The starting design is a nanobody set against PurS, a subunit of bacterial phosphoribosylformylglycinamidine synthase. Its CDR3 runs along a target strand, CDR2 meets an acidic helix, and CDR1 reaches the strand's end and the loop beyond.

Target sequence: MKKAFVKVMLKEEVLDSQGKAVLSVLKSSGYNNVKDVRIGKYIELTIDLDILNKSAEGKTYTMEEEIEEISGKILSNPLIEEFNIEIKNKK

Starting nanobody: QVQLVESGGGSVQAGGSLRLSCVASGDTSDVLTMGWFRQAPGKEREGVAALRTASGTTYYADSVKGRFTVSLDNAKNTVYLQMNSLKPEDTALYYCAASRYISRRVFDQGIYNYWGQGTQVTVSA

Structure prediction before any mutation:
Amino acid sequence: MKKAFVKVMLKEEVLDSQGKAVLSVLKSSGYNNVKDVRIGKYIELTIDLDILNKSAEGKTYTMEEEIEEISGKILSNPLIEEFNIEIKNKK
Amino acid sequence: QVQLVESGGGSVQAGGSLRLSCVASGDTSDVLTMGWFRQAPGKEREGVAALRTASGTTYYADSVKGRFTVSLDNAKNTVYLQMNSLKPEDTALYYCAASRYISRRVFDQGIYNYWGQGTQVTVSA
């Protein structure tokens, strides 16, 4: 089994209303040196390396290509979000 | 920890070619992206070329497409930047960088965990 970690954040230009609400609470609680809050998702995938998937053309994806596709199509909304993937790629 | 050492910089006349090398050492097993960046005097550092280590997929800045080629020799843990048809505006300090991440913003400097010290490229008119 291998682990992949996907961090999903709103694009910088997109309003983060949850982050603004947290910031308001921080300011009212006396933490005035915090100037911005942005909130995202941190998603852990557990991957069985013994299972191979193929594209519609019959090609086998690398694990990295498959995770990138999942992240862009399923784990995030590409109109408003960006993602970064880290893989613990130890032999 | 990954250490990156660039070489191959130098002076060349416009229209000439150079090949930069970047040797990676240390624990490279988690490196998913390799990139080349450059910084001209008085300018911000910008992305030039990048490569996904698993798939071999390459990425280029528009200003270098068709002239520069990035490649990886896994046996030597070495990334190359072949620079052809060089122009004076290519004059810069060129940095090799390595990332533990896959991101669609491949030239975002913030995803790169390890950086070399840079090699100077000077292109005279």

Residues are numbered sequentially along each chain, without an antibody numbering scheme. All structures and outcomes here are computed, and none has been confirmed by experiment. Every mutation is in the nanobody, and each mutant is built on and compared with the reference, the best design so far.

## Positions 27 and 100

What does D27K+R100G do? It scores far below the reference. D27 in CDR1 forms a salt bridge with target K90, and R100 in CDR3 forms one with target E86. Lysine reverses the first charge and glycine removes the second, but the mutant has no reliable pose, and neither mutation can be singled out.

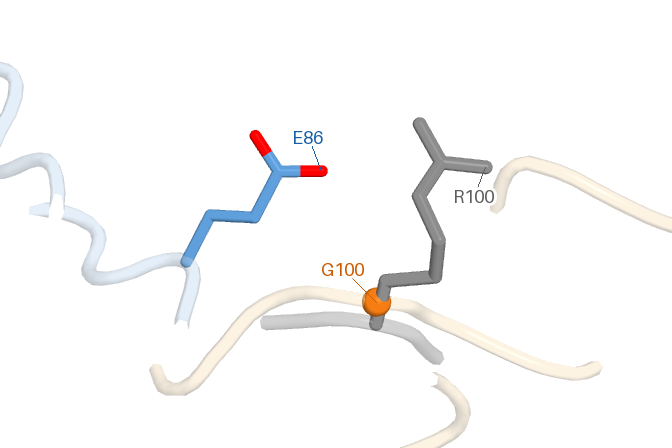
R100G near target E86, with the old side chain in gray, the new one in orange and target residues in blue. Each close-up shows one of several predicted models, with close polar atoms joined by dashes; the text goes by what most predictions agree on, which may be fewer bonds.

## Positions 30 and 103

How does D30R+S103A fare? It is predicted to impair binding severely. D30 in CDR1 hydrogen-bonds to the backbone of target N89, and S103 in CDR3 to target N84. Arginine adds bulk and opposite charge, while alanine drops a hydroxyl. The mutant's placement is uncertain, and either change could be responsible.

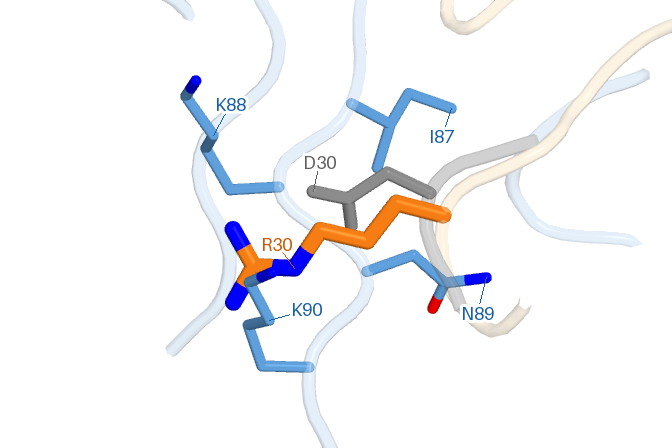
D30R laid onto the reference pose, near target I87, N89 and K90.

## Position 104

What follows from R104L? The mutant comes out far behind in the prediction. R104 in CDR3 pairs with target E68 and rests against target F83. Leucine could offer packing but no polar side-chain bond, which may matter here, though no dependable pose emerges to show it.

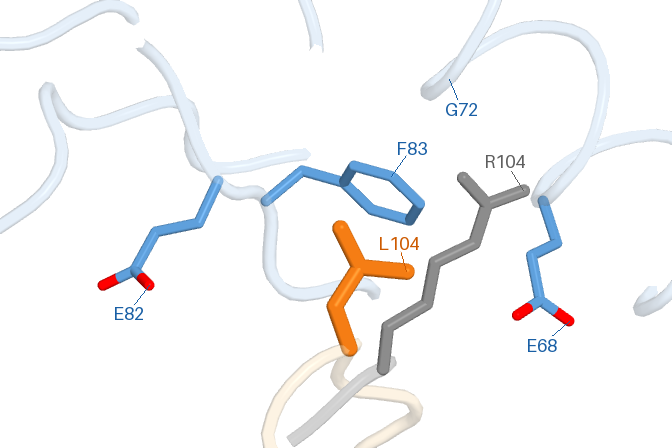
R104L beside target E68, E82 and F83.

## Positions 54 and 102

How does A54R+I102K compare? It is predicted to destabilize the complex greatly. A54 in CDR2 touches target E64, while I102 in CDR3 packs against target E64 and I85 and shares a backbone hydrogen bond with I85. Positive charges might seem to suit the acidic helix, but these long side chains may crowd a close fit. The pose is unresolved and their effects are inseparable.

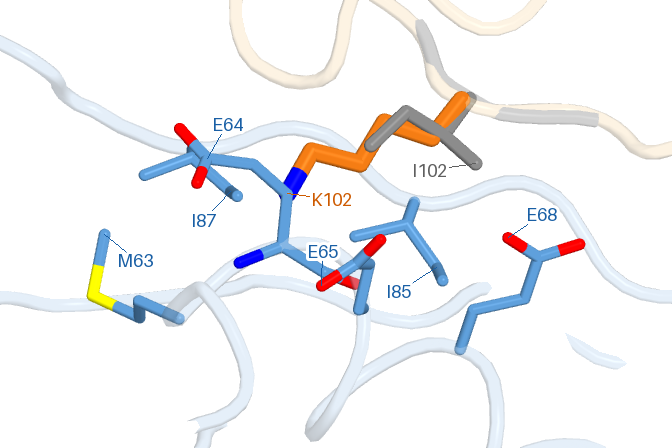
I102K laid onto the reference pose, near target E64, E68 and I85.

## Position 101

What is the effect of Y101N? It scores below the reference. The CDR3 tyrosine lies against target E86. Smaller, polar asparagine probably covers the strand less well, although its own contacts cannot be established.

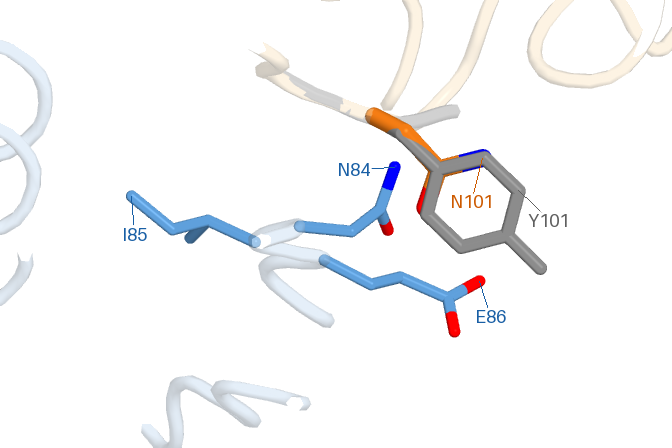
Y101N beside target N84, I85 and E86.

## Position 102

What happens with I102M? Predicted binding is strongly impaired, and the nanobody finds no convincing placement. Methionine is also hydrophobic, but it is unbranched and flexible, so it may lack the shape that seats isoleucine between target E64 and I85.

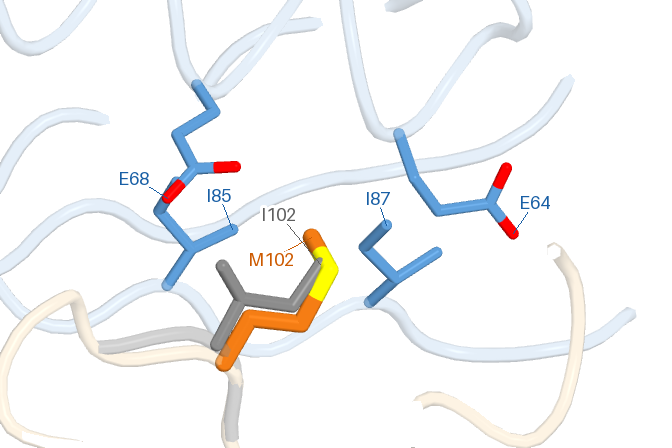
I102M among target E64, E68, I85 and I87.

## Position 52

Where does R52Y land? It falls far behind in the prediction. R52 in CDR2 forms a salt bridge with target E68, which neutral tyrosine cannot reproduce. That loss is a plausible cause, though the mutant's pose is too uncertain to confirm it.

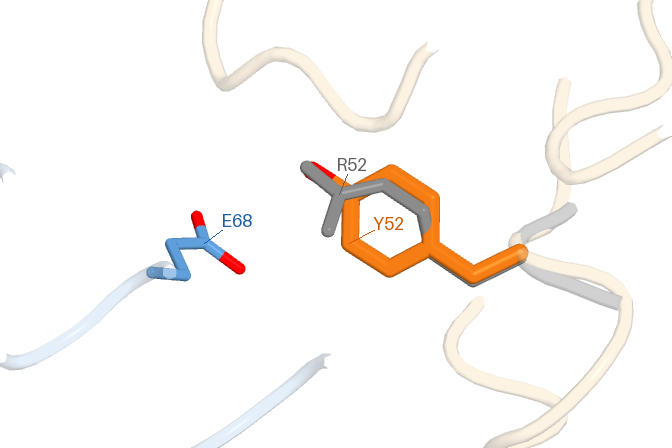
R52Y laid onto the reference pose, near target E68.

## Position 104 again

What does R104S do? It is predicted to stabilize the complex and becomes the reference. Serine gives up the salt bridge with target E68 but still packs against target F83, and now hydrogen-bonds to its backbone, including a main-chain pairing. Nanobody S103 also gains a bond to that backbone, while nanobody D30 loses its bond to the backbone of target N89. A small polar residue seems to let CDR3 settle against the strand, as neither arginine nor leucine appears to allow.

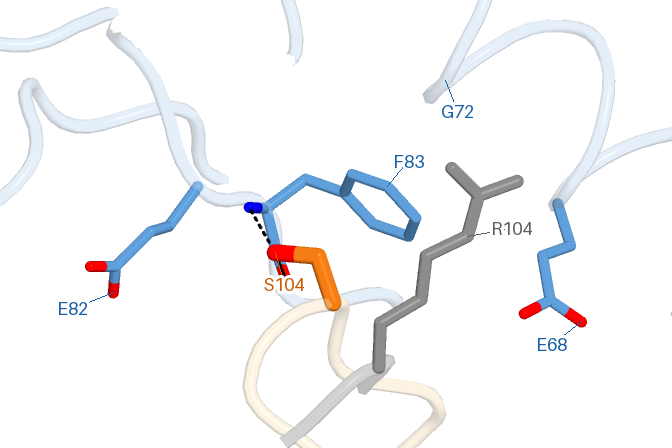
R104S beside target E68, E82 and F83.

## Position 111

How does I111L fare? It scores about level with the reference and is not kept. Isoleucine at this CDR3 position only grazes target N84, whereas leucine packs against it. The added contact apparently counts for little.

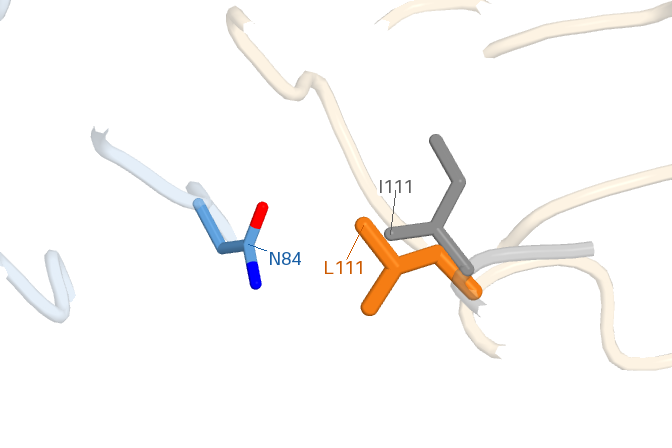
I111L next to target N84.

## Positions 103 and 104

What follows from S103R+S104N? The pair is predicted to destabilize the complex sharply. Both serines bond to the backbone of target F83, and S103 also bonds to target N84. Larger side chains may disrupt this close pairing, but there is no trustworthy pose and no way to divide the effect.

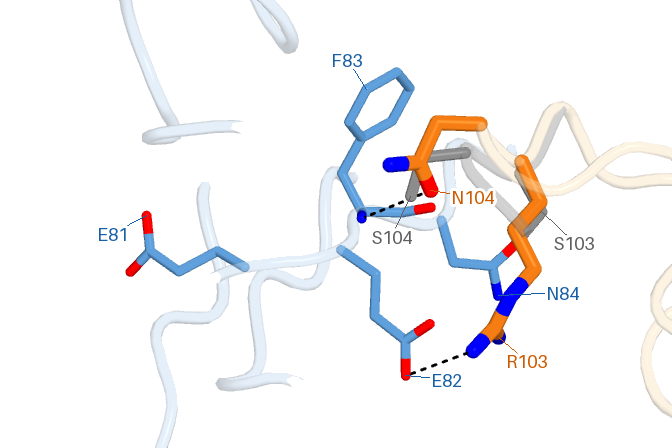
S103R+S104N along target E82, F83 and N84.

## Position 101 again

How does Y101I compare? It comes out ahead in the prediction and is carried forward. Tyrosine packs against target E86, while isoleucine reaches both N84 and E86. A compact, branched hydrophobic residue seems to fit this strand better than either the ring or polar asparagine.

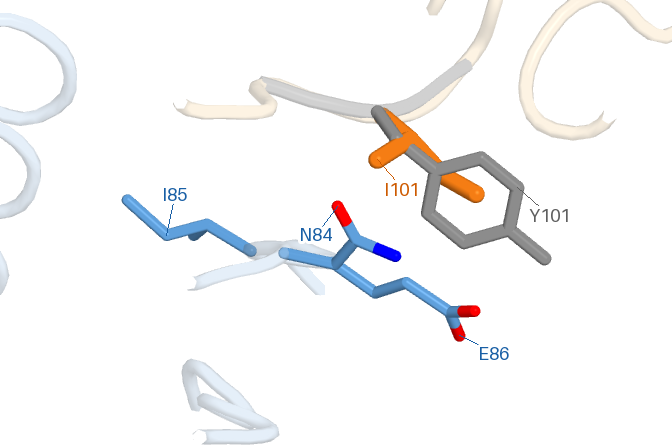
Y101I beside target N84, I85 and E86.

## Position 102 again

What is the effect of I102V? It is predicted to impair binding. In this reference, isoleucine packs against target E64, E68 and I85. Valine keeps the contacts with E68 and I85, including the backbone bond, but misses E64. Together with the methionine result, this suggests that both reach and branching matter.

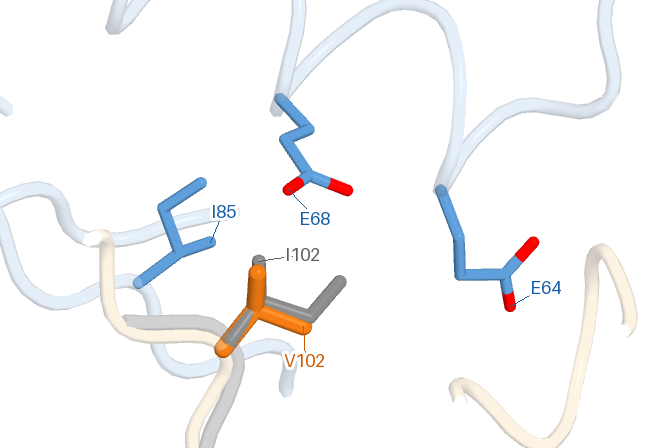
I102V among target E64, E68 and I85.

## A further change at 101

What happens with I101W? It scores far below the reference. Tryptophan keeps isoleucine's packing on target N84 and E86 and adds I85, while nanobody R100 regains a salt bridge with target E86. These gains do not explain the drop, though the large ring may strain the fit.

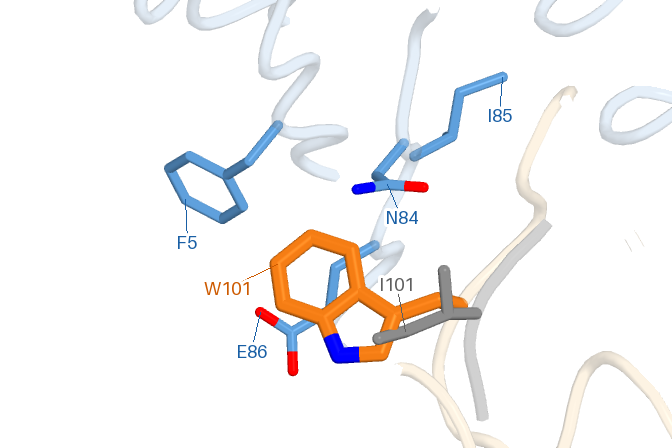
I101W near target F5, N84, I85 and E86.

## Positions 59 and 104

Where does Y59W+S104N land? It comes out far behind in the prediction. Y59 in CDR2 just brushes target E68, and tryptophan makes no lasting contact. N104 keeps serine's interactions with target F83 and adds packing on E82, while nanobody S103 gains packing on target N84. The contacts offer no clear cause. S104N has now appeared in two poorly scoring pairs, but never alone.

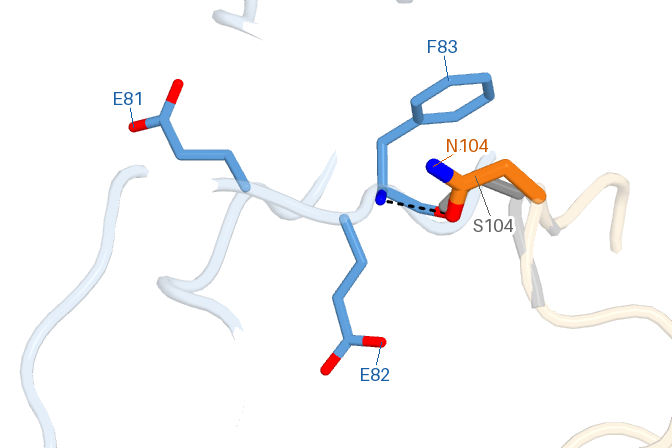
S104N beside target E81, E82 and F83.

## Positions 32 and 55

What does L32Y+S55Y do? It is predicted to improve binding and becomes the reference. In CDR1, Y32 keeps leucine's packing on target I87, adds E64 and hydrogen-bonds to N89. In CDR2, Y55 keeps serine's contact with target E65, adds E64 and hydrogen-bonds to E68. The rings probably help by covering more of the helix, though neither can take the credit alone.

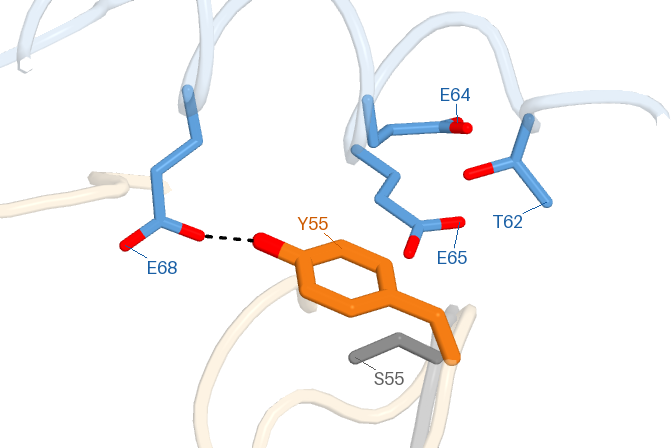
S55Y near target T62, E64, E65 and E68.

## Position 30

How does D30G fare? Predicted binding is essentially unchanged, so aspartate stays. In this reference, D30 packs against and hydrogen-bonds to target N89. Glycine makes no stable contact, and nanobody Y59 loses a hydrogen bond it now has with target E68. Neither interaction seems essential.

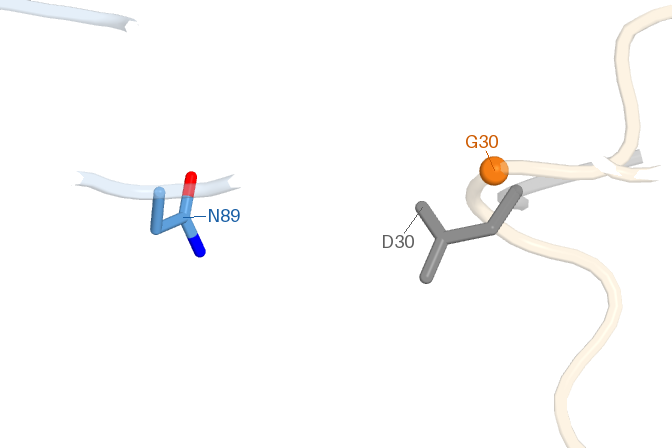
D30G next to target N89.

## Position 55

What follows from Y55F? It scores roughly the same as the reference, which keeps tyrosine. Phenylalanine retains packing on target E65, trades E64 for K59 and cannot hydrogen-bond to E68. Nanobody Y59 also loses its bond to target E68. The hydroxyl at 55 therefore appears dispensable.

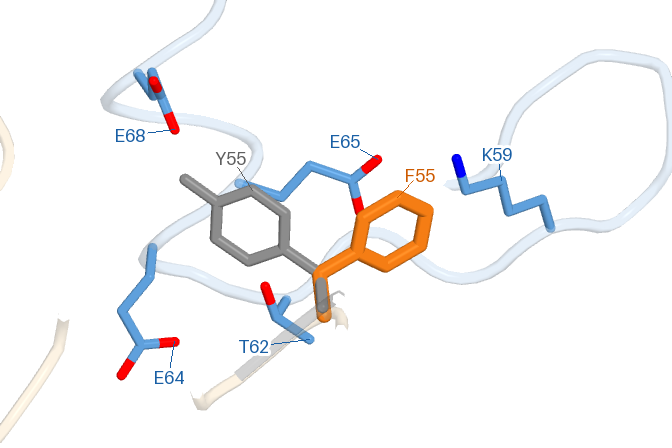
Y55F near target K59, E64, E65 and E68.

## What the target wants

The best design carries L32Y+S55Y+Y101I+R104S. It scores far above the start, and its modelled interface is moderately confident.

Final nanobody: QVQLVESGGGSVQAGGSLRLSCVASGDTSDVYTMGWFRQAPGKEREGVAALRTAYGTTYYADSVKGRFTVSLDNAKNTVYLQMNSLKPEDTALYYCAASRIISSRVFDQGIYNYWGQGTQVTVSA

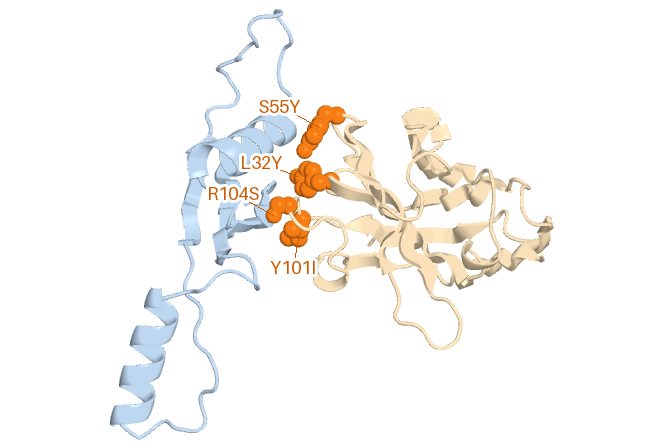
The final complex, with the target in pale blue, the nanobody in pale orange and side chains that differ from the start as orange spheres.

The predictions favor a CDR3 that lies close along target E82 to I85. That means isoleucine at nanobody positions 101 and 102 for branched hydrophobic packing, and serine at 104 for bonding to the backbone of target F83. Nanobody S103 bonds to target F83 and N84, and nanobody R105 pairs with target E82, though neither is tested alone.

At the acidic helix, the predictions favor keeping nanobody R52 opposite target E68. Tyrosines at nanobody positions 32 and 55 are favored as a pair, with phenylalanine serving about equally at 55. Nanobody positions 30 and 111 tolerate the single changes tried.

The predictions argue against asparagine or tryptophan at nanobody position 101, methionine or valine at 102, leucine at 104 and tyrosine at 52. Extra contacts alone are a poor guide, and shape along the strand appears to matter more.